The starting design is a 74-residue minibinder that lays its first helix across strands and loops of GDP-mannose pyrophosphatase from Ignavibacteriota, possibly a single domain of the enzyme. All structures and binding effects are computed, not measured.

Target sequence: MEKWEKISEEILSENGYWTYKHDKFKVNGKNGDYYYVHTSGSTMVVPLLPNNKILMIKQYRYLSEQFSIEFPCGVIEKDLSPEDNARKELREETGFDSSNLKLIAKFNPYNGVTDEICYVYVATGLFPSPLQPDFTEEFELVELDAKEIDKLIKSNELWDGMSVAAWQYYKFSCER

Starting design: QKEEKLVVTQYIDGADEEYTFKYPPSNKRMARAVAYFFRSALEAAKAEGDDADIYIYDDETGEEVMSAEEFLKQ

Here is the predicted structure of the unmutated complex.
Amino acid sequence: MEKWEKISEEILSENGYWTYKHDKFKVNGKNGDYYYVHTSGSTMVVPLLPNNKILMIKQYRYLSEQFSIEFPCGVIEKDLSPEDNARKELREETGFDSSNLKLIAKFNPYNGVTDEICYVYVATGLFPSPLQPDFTEEFELVELDAKEIDKLIKSNELWDGMSVAAWQYYKFSCER
Amino acid sequence: QKEEKLVVTQYIDGADEEYTFKYPPSNKRMARAVAYFFRSALEAAKAEGDDADIYIYDDETGEEVMSAEEFLKQ
């Protein structure tokens, strides 16, 4: 299999969240076009409370028109490291800071469409230190043990693909 | 304004943890986070059979302001 050669890139449109791009490429002497969504990446946090339950959030998802139980997650803001962004998202969405953030994995949430890399952290040593979120609505907090999370995934009630992936990486990090 | 310490015994890698915040909590988000923290810490202590001493104390005087149980009853 040959690696593809990037010849040029252009921005087709952009907004405050992501960039829609078109690249021209060459492989085996032939030209092609690739259209994709460019982002700065994202961070996702698996937060452990003192009782070893996992802290999750419940929020409304406009695109799917339903409430969703998810791990804290957000796009990496300009000039923030992945770790600093994870801390910011944790504080905004749960009201907790963490004395120990550990990177356990990274993944692409939609490999054919975006170049996004999501960095997955486990947060321990949680302590109260909230930041205000962008909107005035509060996120609902949900604390669950591992069996409850597994059950919600099995019933398809927890269906956010990024949260399911992070949960799988978390479980394997515990086995190592 | 005062800053208060939260004292938690035992559950973070076997070390006591202390966190500083202004008391009373400045808003509902802080109050909720403290409540979740205290409930979780008390449950962790109970599961280990401990009489963990979880409380808010005044950082300047060293005196207990209230226990975690008292805070949760508010």

Residues belong to the binder unless labelled as the target's. M30, A33, V34, Y36 and F37 cover a hydrophobic patch formed by target P50, F96, P128, P130 and L141. R29 and R32 hydrogen-bond to the target backbone, R39 pairs with target E143, and S40, E43 and A44 meet target N51. Each trial mutates the best design so far, called the reference.

Trial 1 makes V34->N + R39->Y. V34 rests against target P128, and R39 forms a salt bridge with target E143. The binder's predicted hold on the target is much weaker. No reliable pose emerges, and losing either the nonpolar contact or the charge pair could be responsible.

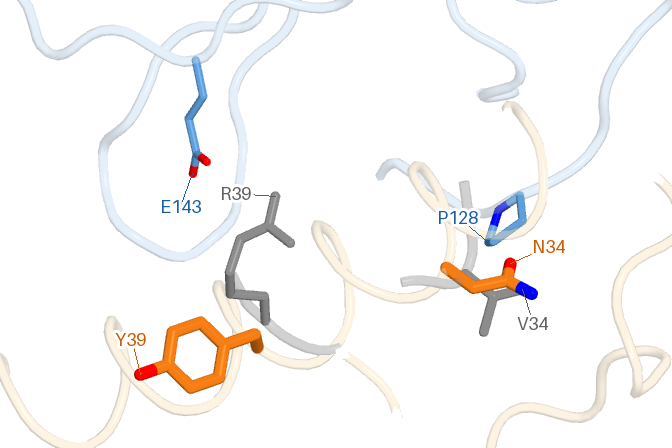
V34->N + R39->Y near target P128 and E143, with old side chains gray, new ones orange and target residues blue. These views use one predicted model apiece and draw its polar contacts as dashes; the text goes by what most predictions agree on, which may be fewer bonds.

Trial 2, R32->W + R39->V + S40->N, replaces residues that bond to the backbone of target F139, to target E143 and to target N51, respectively. The variant is predicted to bind far less tightly than the reference. Its placement is uncertain, perhaps because several polar anchors change together.

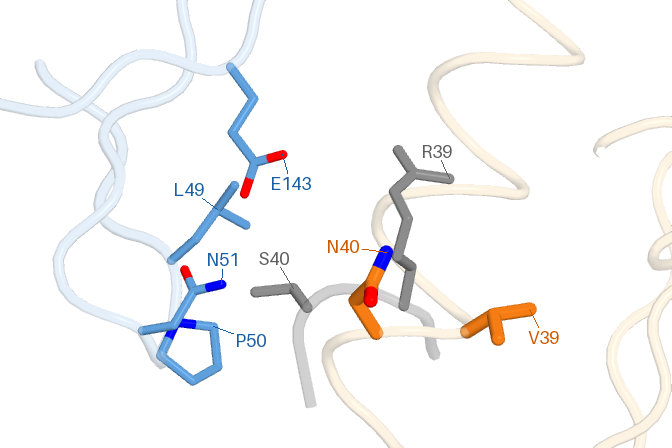
S40->N + R39->V near target L49, P50, N51 and E143.

Trial 3 is Y19->I + A41->G + E43->L. Y19 contacts target F127, A41 grazes target P50, and E43 hydrogen-bonds to target N51. These mutations should make binding much weaker. There is no dependable structure to inspect, though glycine may loosen the helix and leucine cannot keep the hydrogen bond.

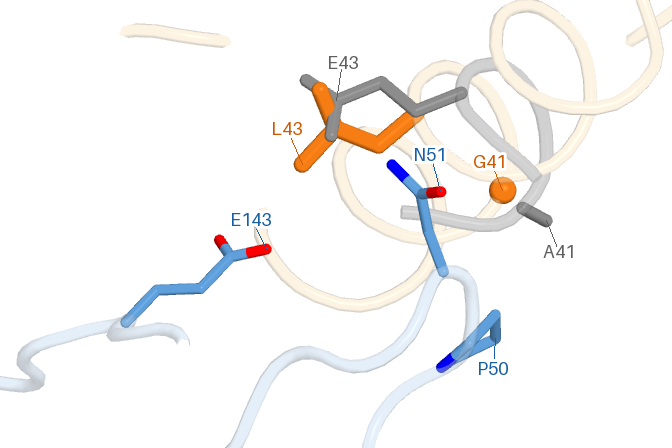
E43->L + A41->G near target P50, N51 and E143.

Trial 4 makes M30->G + Y36->M + E43->L. M30 covers target P128 and P130, Y36 lies against target F96, L141 and E143, and E43 bonds to target N51. The modelled hold is weaker. M36 reaches target L49, L55, F96 and L141, but G30 and L43 only brush the target, suggesting losses at both ends of the interface.

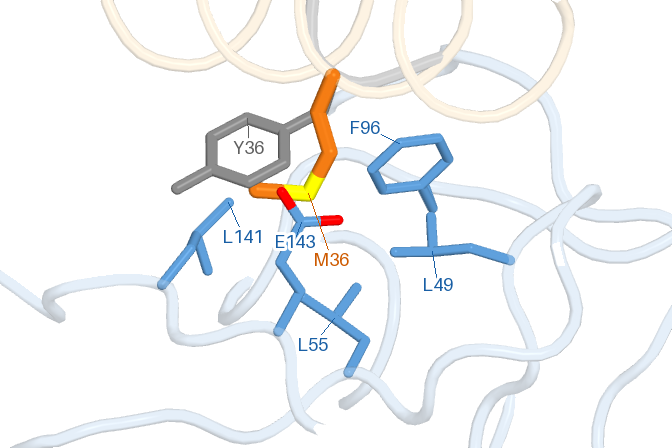
Y36->M among target L49, L55, F96, L141 and E143.

Trial 5, S40->L + A41->W, enlarges two residues beside target P50, of which S40 also bonds to target N51. The variant is computed to bind far less tightly. It has no well-defined pose, plausibly because the helix runs too close to this target loop to admit bulky groups.

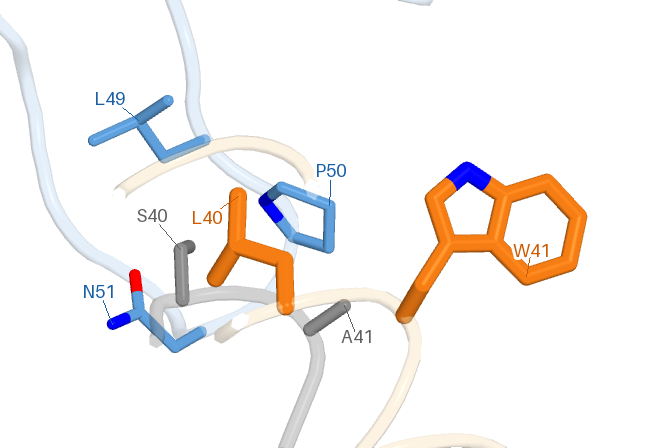
S40->L + A41->W near target L49, P50 and N51.

Trial 6 is Y36->I + K46->E. Y36 touches target F96, L141 and E143 and hydrogen-bonds to the backbone of target L141, while K46 has no lasting contact. The pair is expected to tighten binding, and the variant becomes the reference. I36 keeps the tyrosine's packing partners and adds target L49, and A44 gains target P50. Better nonpolar fit may outweigh the hydrogen bonds lost at positions 36 and 40, although neither mutation is tested alone.

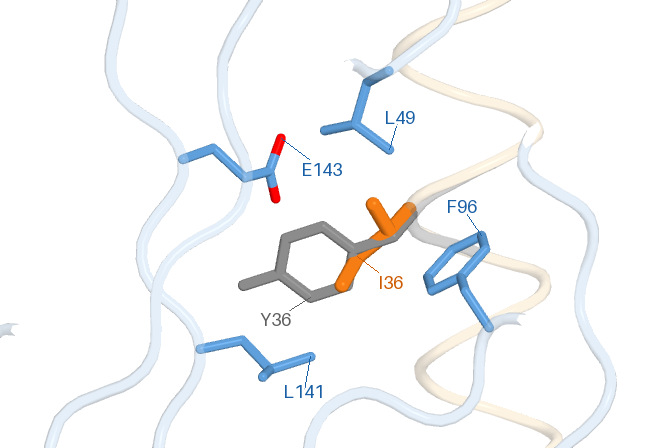
Y36->I among target L49, F96, L141 and E143.

Trial 7 makes I36->W + F37->M + S40->H. I36 and F37 share target F96, F37 also touches target P50 and P128, and S40 abuts target P50 and N51. The predicted hold is much weaker. Without a trustworthy pose, crowding at 36 and 40 and loss of the F37 ring are all possible causes.

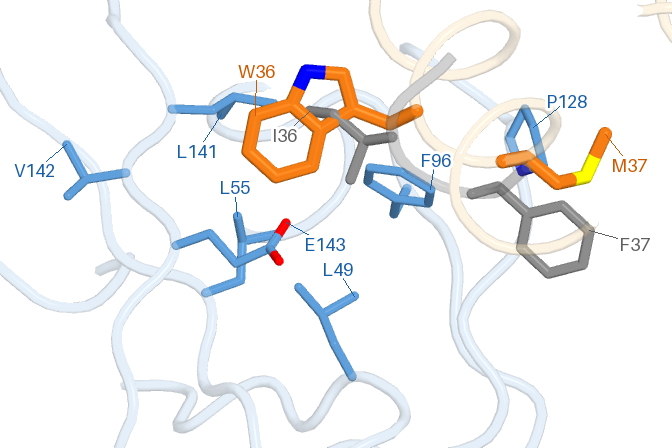
I36->W + F37->M near target L49, F96, P128 and L141.

Trial 8 is R32->K + I36->R + G62->D. R32 bonds to the backbone of target F139, I36 sits on the hydrophobic patch, and G62 is a loop residue without steady contact. The variant is predicted to bind about as tightly as the reference, which is retained. K32 disengages, but R36 lies along target L55, F96 and L141 and pairs with target E143, while S40 regains its bonds to target N51. Gains and losses may cancel.

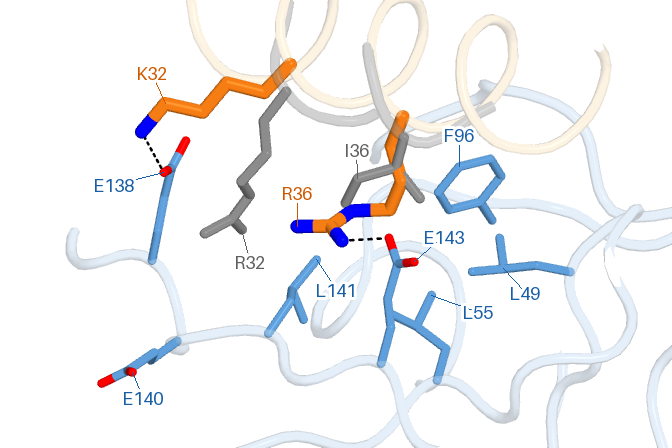
I36->R + R32->K near target L55, F96, L141 and E143.

Trial 9, R32->Q + E43->L, alters the arginine at target F139 and L141 and the glutamate at target N51. Adding these mutations should weaken binding. Q32 still touches target L141, but both positions lose their hydrogen bonds, a likely cause, and R29 slips off target P130.

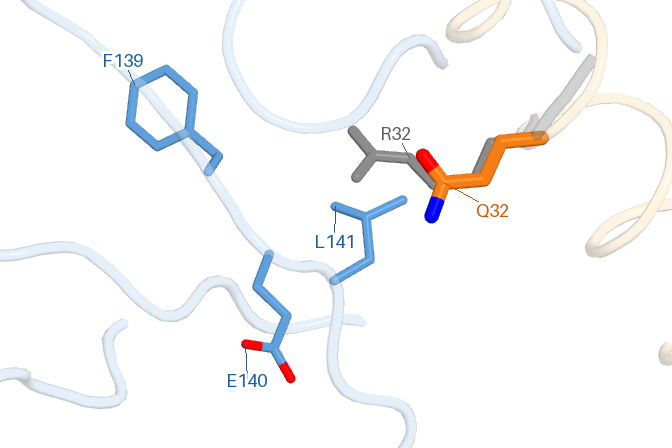
R32->Q beside target F139, E140 and L141.

Trial 10 makes S40->M + A44->Y, where both original residues sit against target P50 and N51. The computed hold is much weaker. The binder cannot be placed reliably, again consistent with limited room beside this loop.

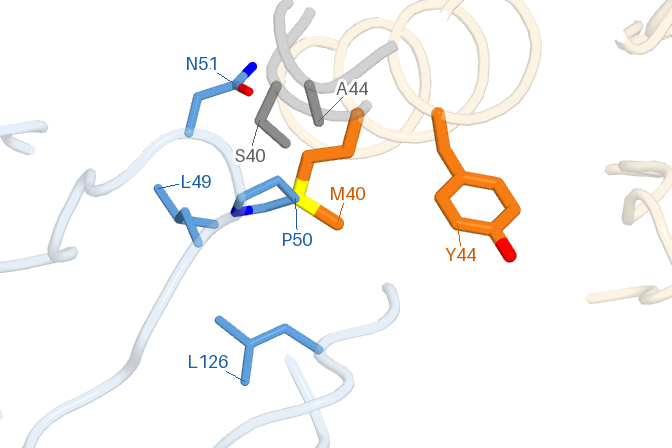
S40->M + A44->Y near target L49, P50, N51 and L126.

Trial 11, V34->T + R39->H, revisits the contact with target P128 and the salt bridge to target E143. The variant is predicted to bind less tightly. T34 only skims target P128, which F21 now touches, and H39 has no stable partner. The shorter, mostly neutral histidine probably cannot stand in for arginine, though the more polar threonine may also contribute.

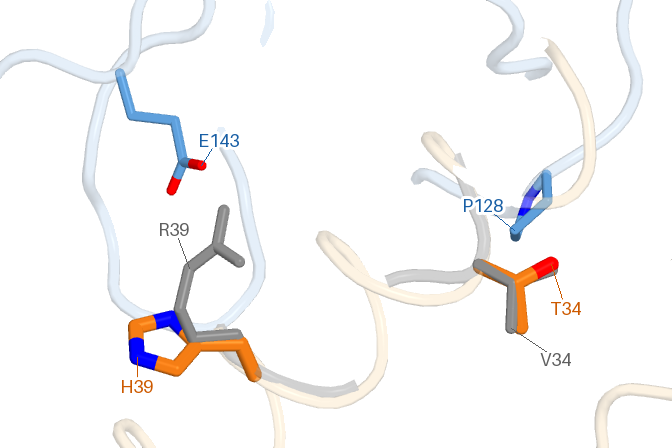
V34->T + R39->H near target P128 and E143.

Trial 12 is R32->Y + I36->F. R32 engages target F139 and L141, and I36 touches target L49, F96, L141 and E143. The change is expected to weaken binding greatly. No credible pose results. Tyrosine may fail to reproduce the arginine's backbone bond, and a ring may fit position 36 less well than isoleucine.

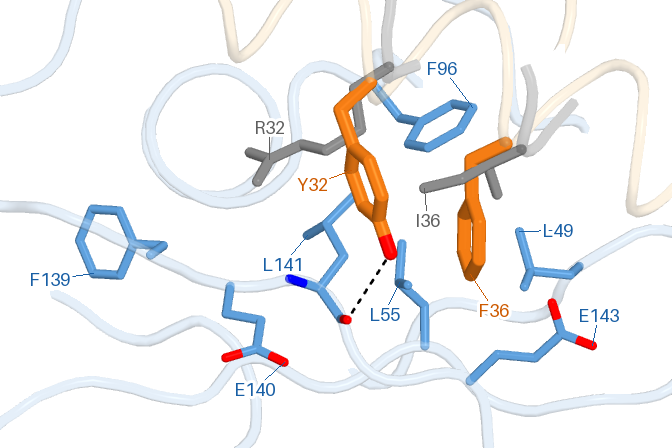
I36->F + R32->Y near target L49, F96, F139, L141 and E143.

Trial 13 makes R39->Y + S40->L, replacing the partner of target E143 and the serine against target P50 and N51. The modelled hold is much weaker. The new contacts are unresolved, but lost charge pairing and crowding would fit the earlier results at these positions.

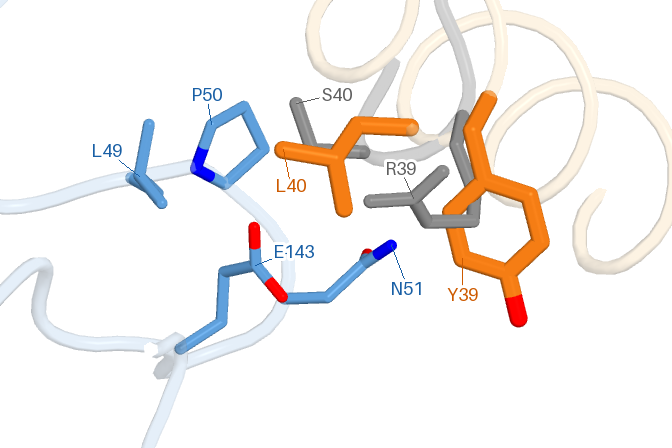
S40->L + R39->Y near target L49, P50, N51 and E143.

Trial 14, F21->Y + A31->S + F71->L, changes residues in the second strand, first helix and second helix, none in steady contact with the target. The variant is predicted to bind more tightly and becomes the reference. Y21 settles against target P128, while Y19 leaves target F127. The new ring-to-proline contact may help, but the other two mutations could also act through the fold.

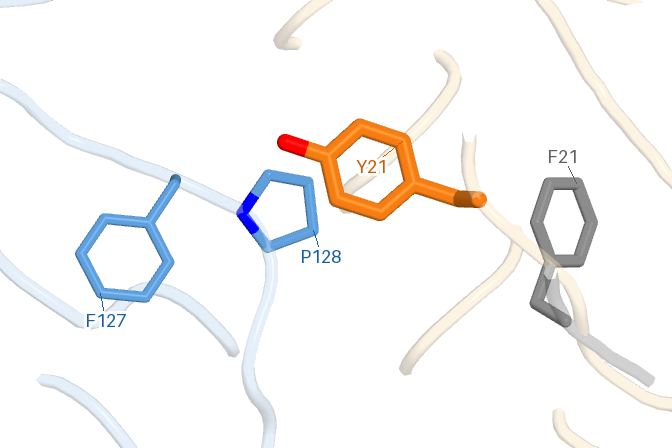
F21->Y near target F127 and P128, with the old binder laid onto the new pose.

Trial 15 is E4->R + A68->L, in a loop and the second helix, neither with a lasting target contact. These mutations should make binding much weaker. Both new residues stay off the target, yet the interface shifts: R29, A33 and F37 gain target T94, G95 and L126, while R32, A33 and A44 lose target L141, P128 and N51, respectively. The larger leucine might disturb the binder's own packing, but the contacts do not establish a cause.

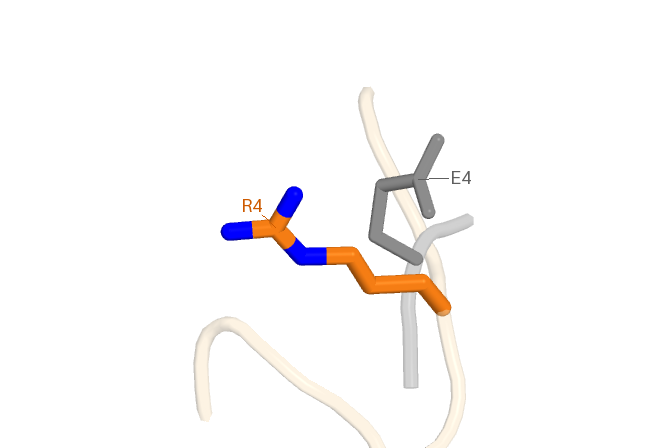
E4->R, with no target residue close enough to draw.

Trial 16 makes Q10->M + L42->K + K73->N, in the first strand and the two helices, all without steady target contacts. The predicted hold is stronger, and the variant becomes the reference. The new residues do not engage the target either, so contacts leave the gain unexplained.

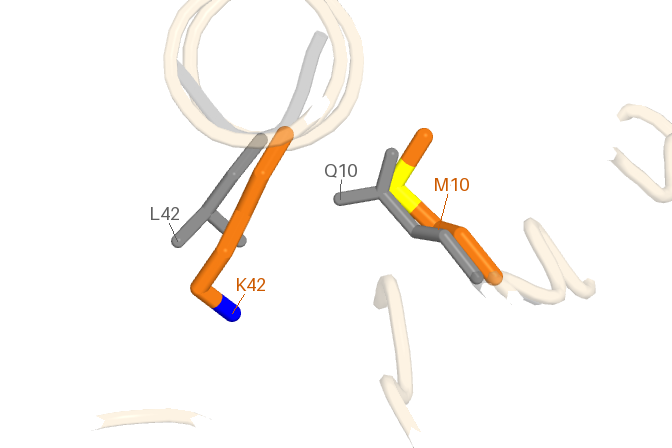
Q10->M + L42->K, with no target residue close enough to draw.

The best design carries the mutations of trials 6, 14 and 16, Q10->M + F21->Y + A31->S + Y36->I + L42->K + K46->E + F71->L + K73->N, and is predicted to bind far more tightly than the start.

Final design: QKEEKLVVTMYIDGADEEYTYKYPPSNKRMSRAVAIFFRSAKEAAEAEGDDADIYIYDDETGEEVMSAEELLNQ

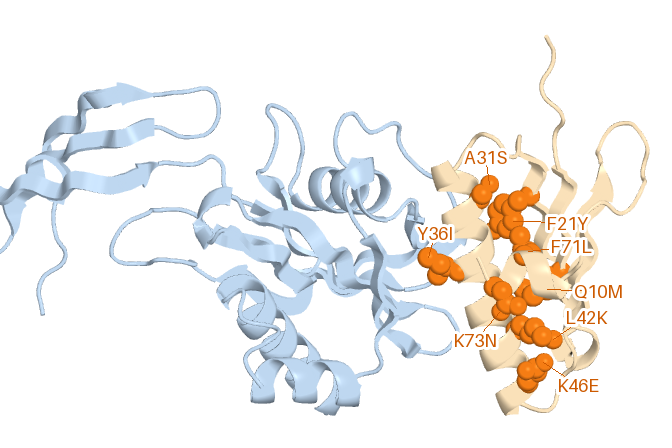
The final complex, with the target pale blue, the binder pale orange and side chains that differ from the start as orange spheres.

For this target, the predictions favor a helix with a nonpolar center and polar anchors around it. M30, A33, V34 and F37 cover target P50, F96, P128 and P130, joined by Y21 from the second strand. Isoleucine suits position 36, beside target L49 and L141, although arginine is tolerated there in one combination. The favored anchors are arginines at 29 and 32 for the target backbone, arginine at 39 for target E143, and glutamate at 43 for target N51. Positions 40, 41 and 44 are best kept small against the loop at target P50 and N51.

The predictions disfavor bulk beside that loop, aromatic rings at 36, polar residues at 34, glycine in the binding helix and removal of the anchors. Positions away from the interface also matter, in either direction. Because every trial combines mutations, and R29 and A33 are never varied, these single-position preferences remain inferences.